# Fitting a nanobody to a DUF2249 protein

The nanobody covers a surface made of a strand, a loop and one face of a helix, where hydrophobic side chains lie among charged ones. This surface belongs to a DUF2249 domain-containing protein from unclassified Gammaproteobacteria.

Target sequence, possibly one domain of the protein: MRAKEITLDACDLEPPEPYELATAALKNLQPGEYVRLLIPRQPRILYPWLAEHSFMATTRRINDELFEIFIWAGHDTDTGSEINHMLK

Starting nanobody: QVQLQESGGGLVQAGGSLRLSCAASGNTSSINFVGWYRQAPGKEREFVAGILKKATAYADSVKGRFTISRDNAKNTVYLQMNSLKPEDTAVYYCAAEDSPTGEQYWGQGTQVTVSS

The two are predicted to dock like this:
Amino acid sequence: MRAKEITLDACDLEPPEPYELATAALKNLQPGEYVRLLIPRQPRILYPWLAEHSFMATTRRINDELFEIFIWAGHDTDTGSEINHMLK
Amino acid sequence: QVQLQESGGGLVQAGGSLRLSCAASGNTSSINFVGWYRQAPGKEREFVAGILKKATAYADSVKGRFTISRDNAKNTVYLQMNSLKPEDTAVYYCAAEDSPTGEQYWGQGTQVTVSS
């Protein structure tokens, strides 16, 4: 996989800290970079923000207390393709 | 207004260590997120590490080798870089984000050169 992962571990954070960390990391996201967010519950306020700012996301539930959210810029189709392939 | 000044760059042999500092001055009370970015000649700027309160984020390429930390009393963020590789050669920039406004402030950068 040629895309570069930025890992955000939000499992010990309280709302709205996971949202603040994720949005800060995404504001300067470059082509070929993506975020992997680890979080104990789905971040309801993050998803509307992602859509508003043209980010794509795929959420994978690992178990009842752990989710992975992969986030990339919507125009970065090469990165999106690599992520979708990785997750199939 | 917030000013950021990086320091601690230099020349080091592969396998060595450096610690970068990002000192903030001015109206720093609203600074929430601070990140380190790097740019090698002819390449795009890339994310290295970031810190928000106690939470940290790392690019996969530096996890386990670099550690970001913050000293609020000194308004300074550090990047401890261990096990340096020639691929880490770049100008390193710190950037800070003001929480209420979302305004970004950037330092002028500090050169890190890792020789093989």

Every structure here is predicted, and every binding outcome is inferred from those predictions rather than measured. Numbering runs sequentially along each chain, without an antibody scheme. Each nanobody variant is compared with the parent sequence, the best design so far, which carries forward unless beaten.

## CDR1 and CDR2 across the helix and strand

Problem: In CDR2, K53 rests against target E17 and forms a salt bridge with it. Is K53G harmful or helpful?

Solution: Very harmful, the prediction suggests. The variant has no reliable placement, so the charge pair probably helps anchor this particular sequence.

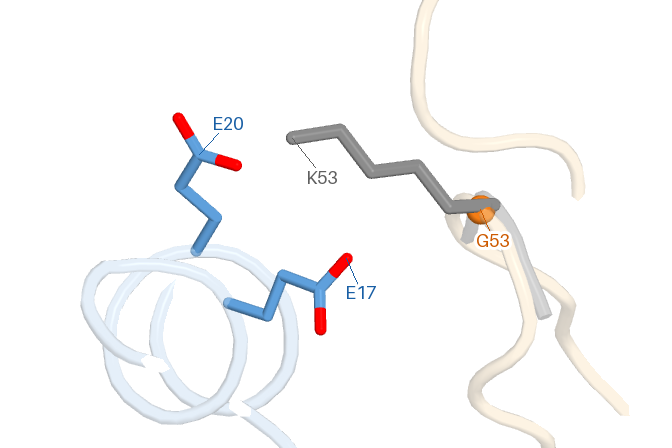
K53G near target E17 and E20, with the old side chain gray, the new one orange and target residues blue. Only one of the repeated predictions is pictured each time, with dashes for its possible hydrogen bonds; the description keeps to bonds found in a majority of the models.

Problem: A57 in CDR2 lies against target L8. Does A57Y strengthen the nanobody's hold?

Solution: No, predicted binding gets much weaker. No convincing complex forms, perhaps because a tyrosine ring cannot fit where alanine's methyl group sits.

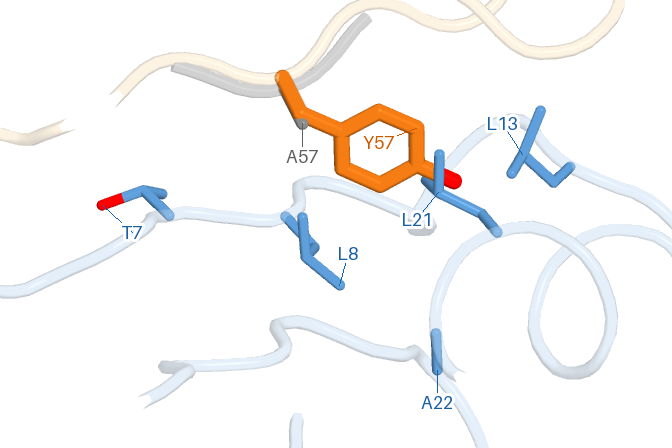
A57Y laid onto the parent's pose, near target T7, L8, L13 and L21.

Problem: F33 in CDR1 covers target L21 and A24, while A59 in CDR2 grazes target E5 and I6. Is the F33I, A59P variant worse at binding than the parent sequence?

Solution: Yes, it is predicted to be far worse. Its position is uncertain, and either the lost ring or proline's backbone constraint could be responsible.

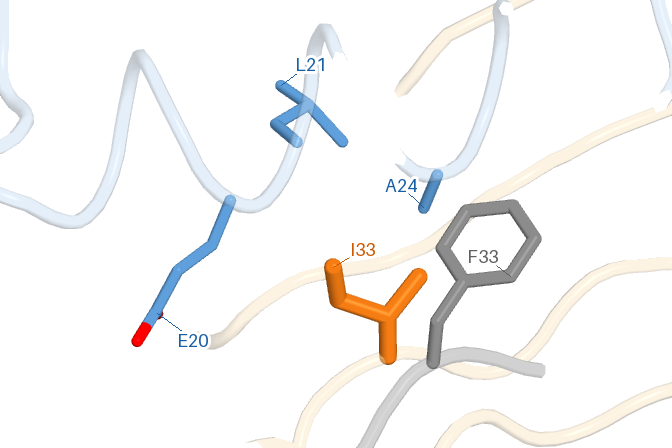
F33I beside target E20, L21 and A24.

Problem: Y58 in CDR2 shares a backbone hydrogen bond with target T7. The Y58F variant and the parent sequence bind about equally: true or false?

Solution: False; the variant is predicted to bind better, and Y58F is kept. The backbone bond survives removal of the hydroxyl. Framework K43 no longer sits near target K4, which may ease repulsion, though the local contacts do not explain the gain.

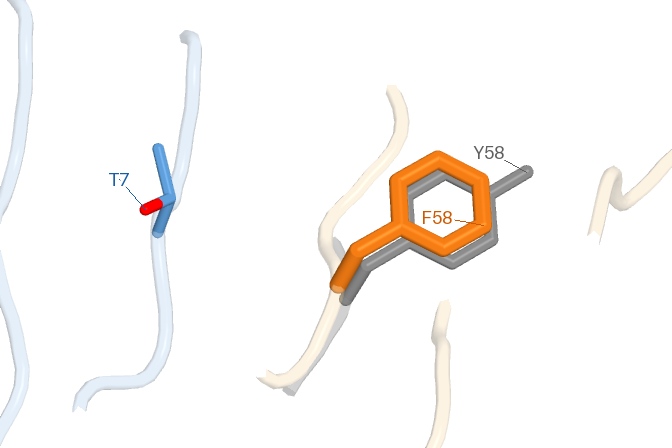
Y58F beside target T7.

## CDR3 at the helix, CDR2 at the strand and loop

Problem: S99 in CDR3 only brushes target E20. Is S99R harmful or helpful?

Solution: Helpful, according to the prediction, and it carries forward. Arginine lies against E20 and forms a salt bridge, so its reach and positive charge probably suit this acidic spot. Nanobody T56 also gains a backbone hydrogen bond with target D9.

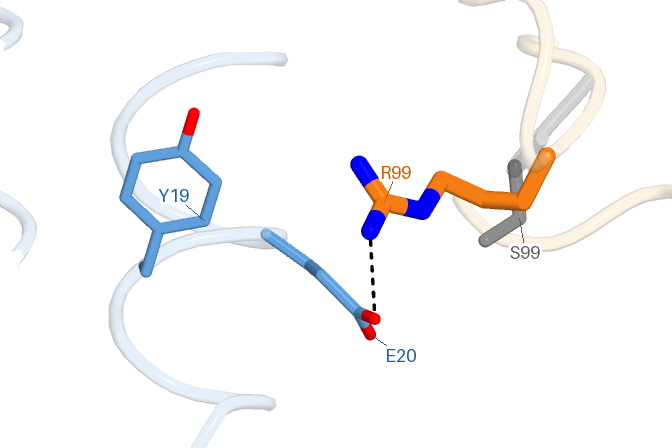
S99R beside target Y19 and E20.

Problem: In CDR2, A57 meets target L8, and A59 lightly touches target E5 and I6. Do A57Q and A59K together strengthen binding?

Solution: No, computed binding gets much weaker, with no dependable pose. The longer side chains may crowd the target strand, but their effects cannot be separated.

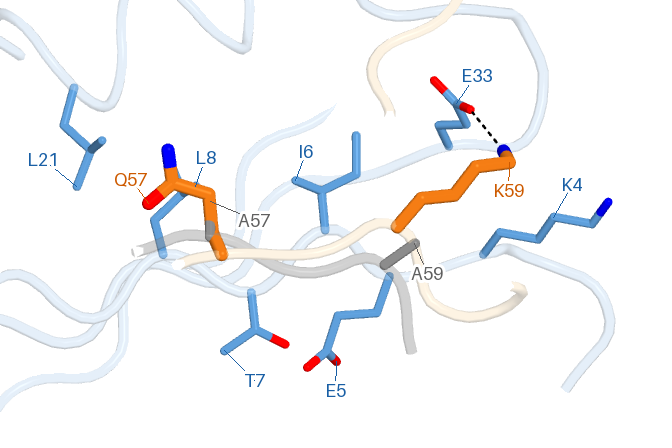
A57Q and A59K near target K4 through L8, L21 and E33.

Problem: In CDR3, E97 touches target A24 and forms a salt bridge with target K27, while P100 makes no lasting contact. Is the E97V, P100L variant worse at binding than the parent sequence?

Solution: No, it is predicted to be better, and both changes stay. V97 nestles against A24 and K27, nanobody Q104 also reaches K27, and L100 has no consistent partner. Nonpolar packing may outweigh the lost salt bridge, although neither change is tested alone.

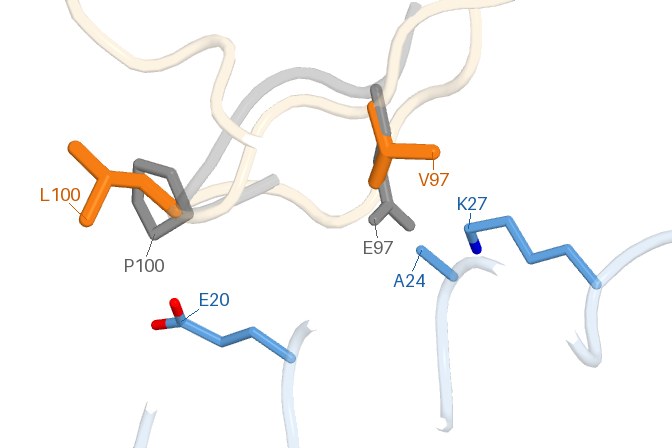
E97V and P100L with target E20, A24 and K27.

Problem: A55 in CDR2 contacts target L13, and V97 in CDR3 contacts target A24 and K27. The A55D, V97I variant binds about as well as the parent sequence: true or false?

Solution: False; it is expected to bind far worse, and it finds no settled position. A charge beside leucine could be costly, as could extra bulk against the helix.

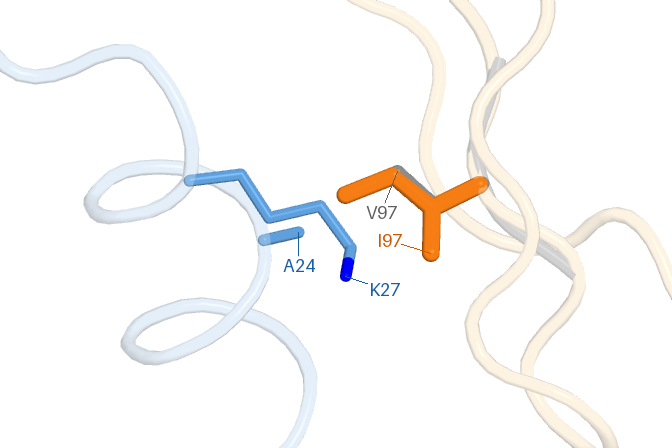
V97I laid onto the parent's pose, beside target A24 and K27.

## CDR2 beside target L8, D9 and L13

Problem: In CDR2, T56 pairs its backbone with target D9, and A57 rests on target L8. Is combining T56S and A57S harmful or helpful?

Solution: Harmful, as modelled. S56 loses the backbone bond, and S57 only skims target T7, L8 and L21. Framework K63 moves away from the like-charged target R36, but looser strand pairing and packing seem to matter more.

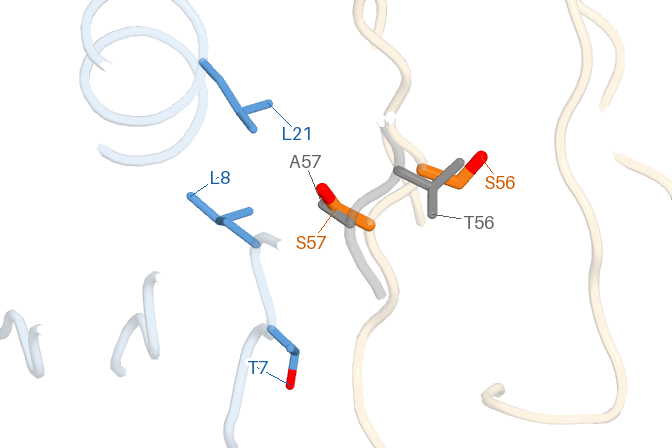
T56S and A57S near target T7, L8 and L21.

Problem: A55 in CDR2 leans on L13 in the target's loop. Does A55G tighten the nanobody's grip?

Solution: No, predicted binding becomes far weaker, and the complex is uncertain. With the rest of CDR2 unchanged, removing the methyl group may cost packing or alter the loop's shape.

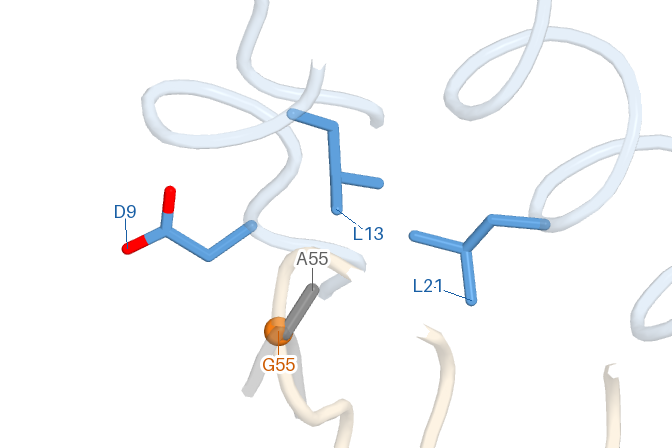
A55G laid onto the parent's pose, near target D9, L13 and L21.

Problem: A57 in CDR2 touches target L8, and R99 in CDR3 pairs with target E20. Is the A57T, R99S variant a worse binder than the parent sequence?

Solution: Yes, far worse in the prediction, with no trustworthy placement. Branched threonine may crowd the strand, while serine gives up the salt bridge.

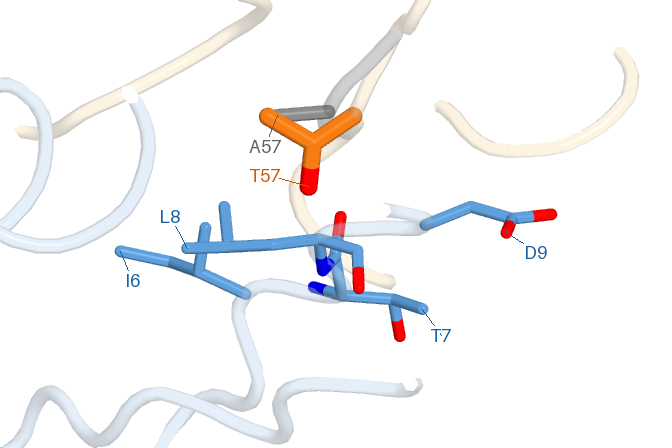
A57T laid onto the parent's pose, beside target I6 through D9.

## Around the acidic end of the helix

Problem: F33 in CDR1 sits on target L21 and A24, and K53 in CDR2 pairs with target E17. Making F33I and K53H leaves binding about equal: true or false?

Solution: False; computed binding is far worse, and no clear pose emerges. Isoleucine lacks the broad ring, and histidine is shorter than lysine and mostly uncharged, so either could contribute.

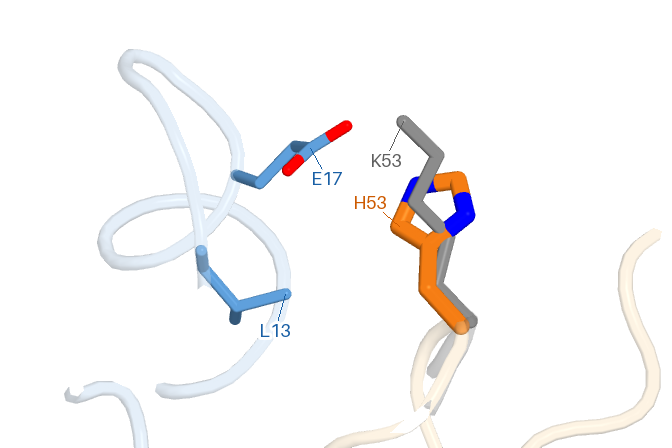
K53H laid onto the parent's pose, near target L13 and E17.

Problem: N32 in CDR1 hydrogen-bonds to target E20, while L52 in CDR2 fits among target L13, E17, E20 and L21. Is combining N32G and L52R harmful or helpful?

Solution: Very harmful, by prediction, leaving no credible complex. Despite the nearby acids, arginine may fit poorly between the leucines, and glycine cannot supply asparagine's side-chain hydrogen bond.

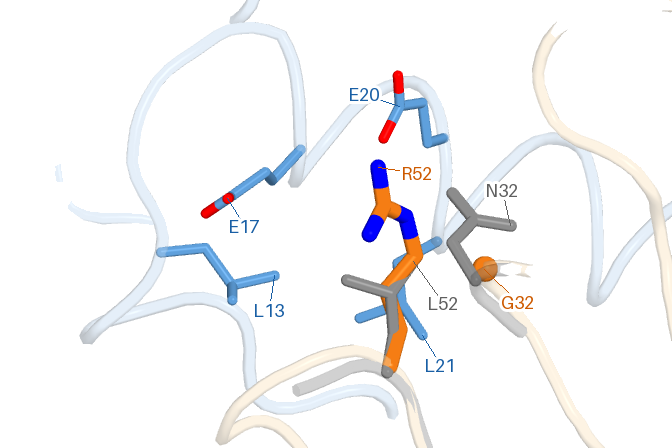
N32G and L52R laid onto the parent's pose, near target L13, E17, E20 and L21.

Problem: K53 in CDR2 still forms its salt bridge with target E17. Does K53G strengthen binding in the present parent sequence?

Solution: No, modelled binding gets weaker. G53 makes no stable contact, but this time the nanobody keeps a defined position, perhaps supported by the contacts gained since the start.

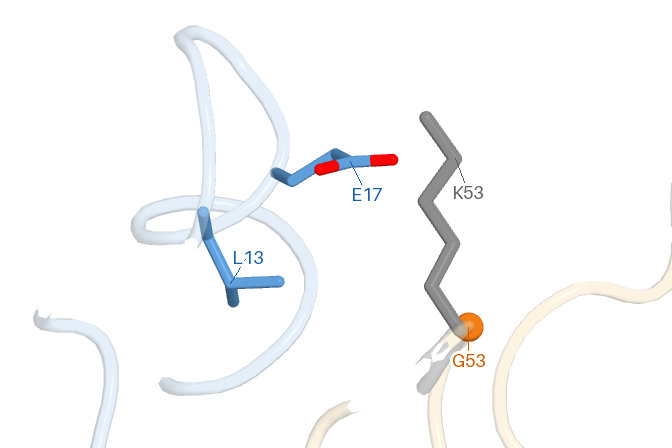
K53G near target L13 and E17.

Problem: R99 in CDR3 lies against target E20 in a salt bridge. Is the R99S variant worse at binding than the parent sequence?

Solution: Yes, it is predicted to be worse. Serine scarcely reaches E20, and this isolated reversal supports the idea that arginine's length and charge are useful here.

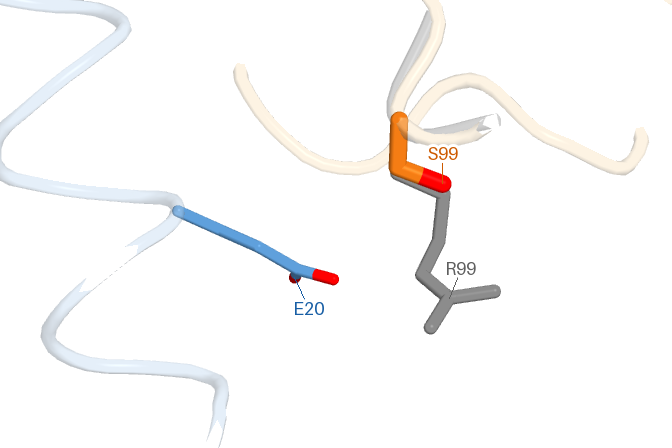
R99S beside target E20.

Problem: In CDR2, K53 pairs with target E17, and A55 rests on target L13. The K53G, A55G variant and the parent sequence bind about equally: true or false?

Solution: False; the variant is predicted to bind better, and both changes are kept. G53 has no lasting contact and G55 only grazes target D9 and L13, but nanobody K54 now settles against target D12. Each change alone hurts this same parent sequence, so the two glycines may together permit a loop shape that neither allows separately.

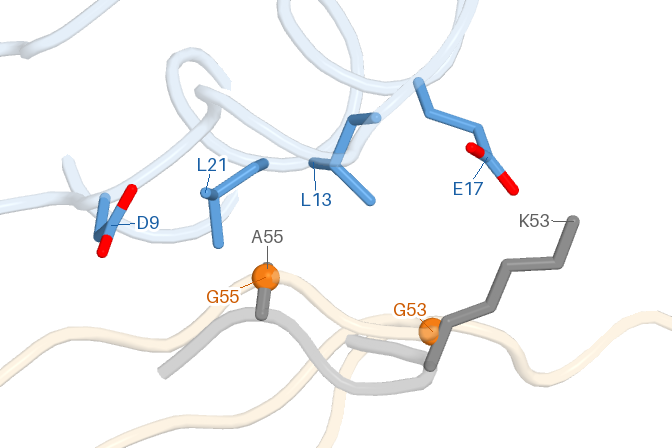
K53G and A55G near target D9, L13, E17 and L21.

## The whole interface

The best design carries K53G, A55G, Y58F, E97V, S99R and P100L. It is predicted to bind far better than the start, with a confidently modelled interface.

Final sequence: QVQLQESGGGLVQAGGSLRLSCAASGNTSSINFVGWYRQAPGKEREFVAGILGKGTAFADSVKGRFTISRDNAKNTVYLQMNSLKPEDTAVYYCAAVDRLTGEQYWGQGTQVTVSS

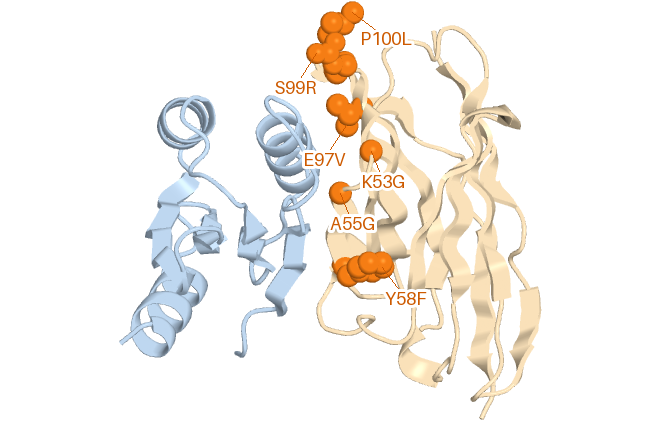
The final complex, with the target pale blue, the nanobody pale orange and side chains that differ from the start as orange spheres.

Along the target strand, the predictions favor backbone pairing, with nanobody T56, F58 and D60 bonding to target D9, T7 and E5. Position 58 does better without its hydroxyl, and position 57 appears to need a small nonpolar side chain against target L8. Framework Y37, E46 and F47 contact target N28, K4 and I6, though alternatives are untested.

On the helix, the favored design places hydrophobic F33, L52 and V97 over the patch around target L21 and A24. Polar N32 and the long, positive R99 meet target E20, although R99 ends with packing and no salt bridge. By the target loop, the predictions favor glycines on both sides of nanobody K54.

They argue against larger or polar residues at position 57 and against introducing only one of those glycines. Replacing F33 or L52, or placing an acid at position 55, also looks unfavorable, though that evidence comes only from paired changes.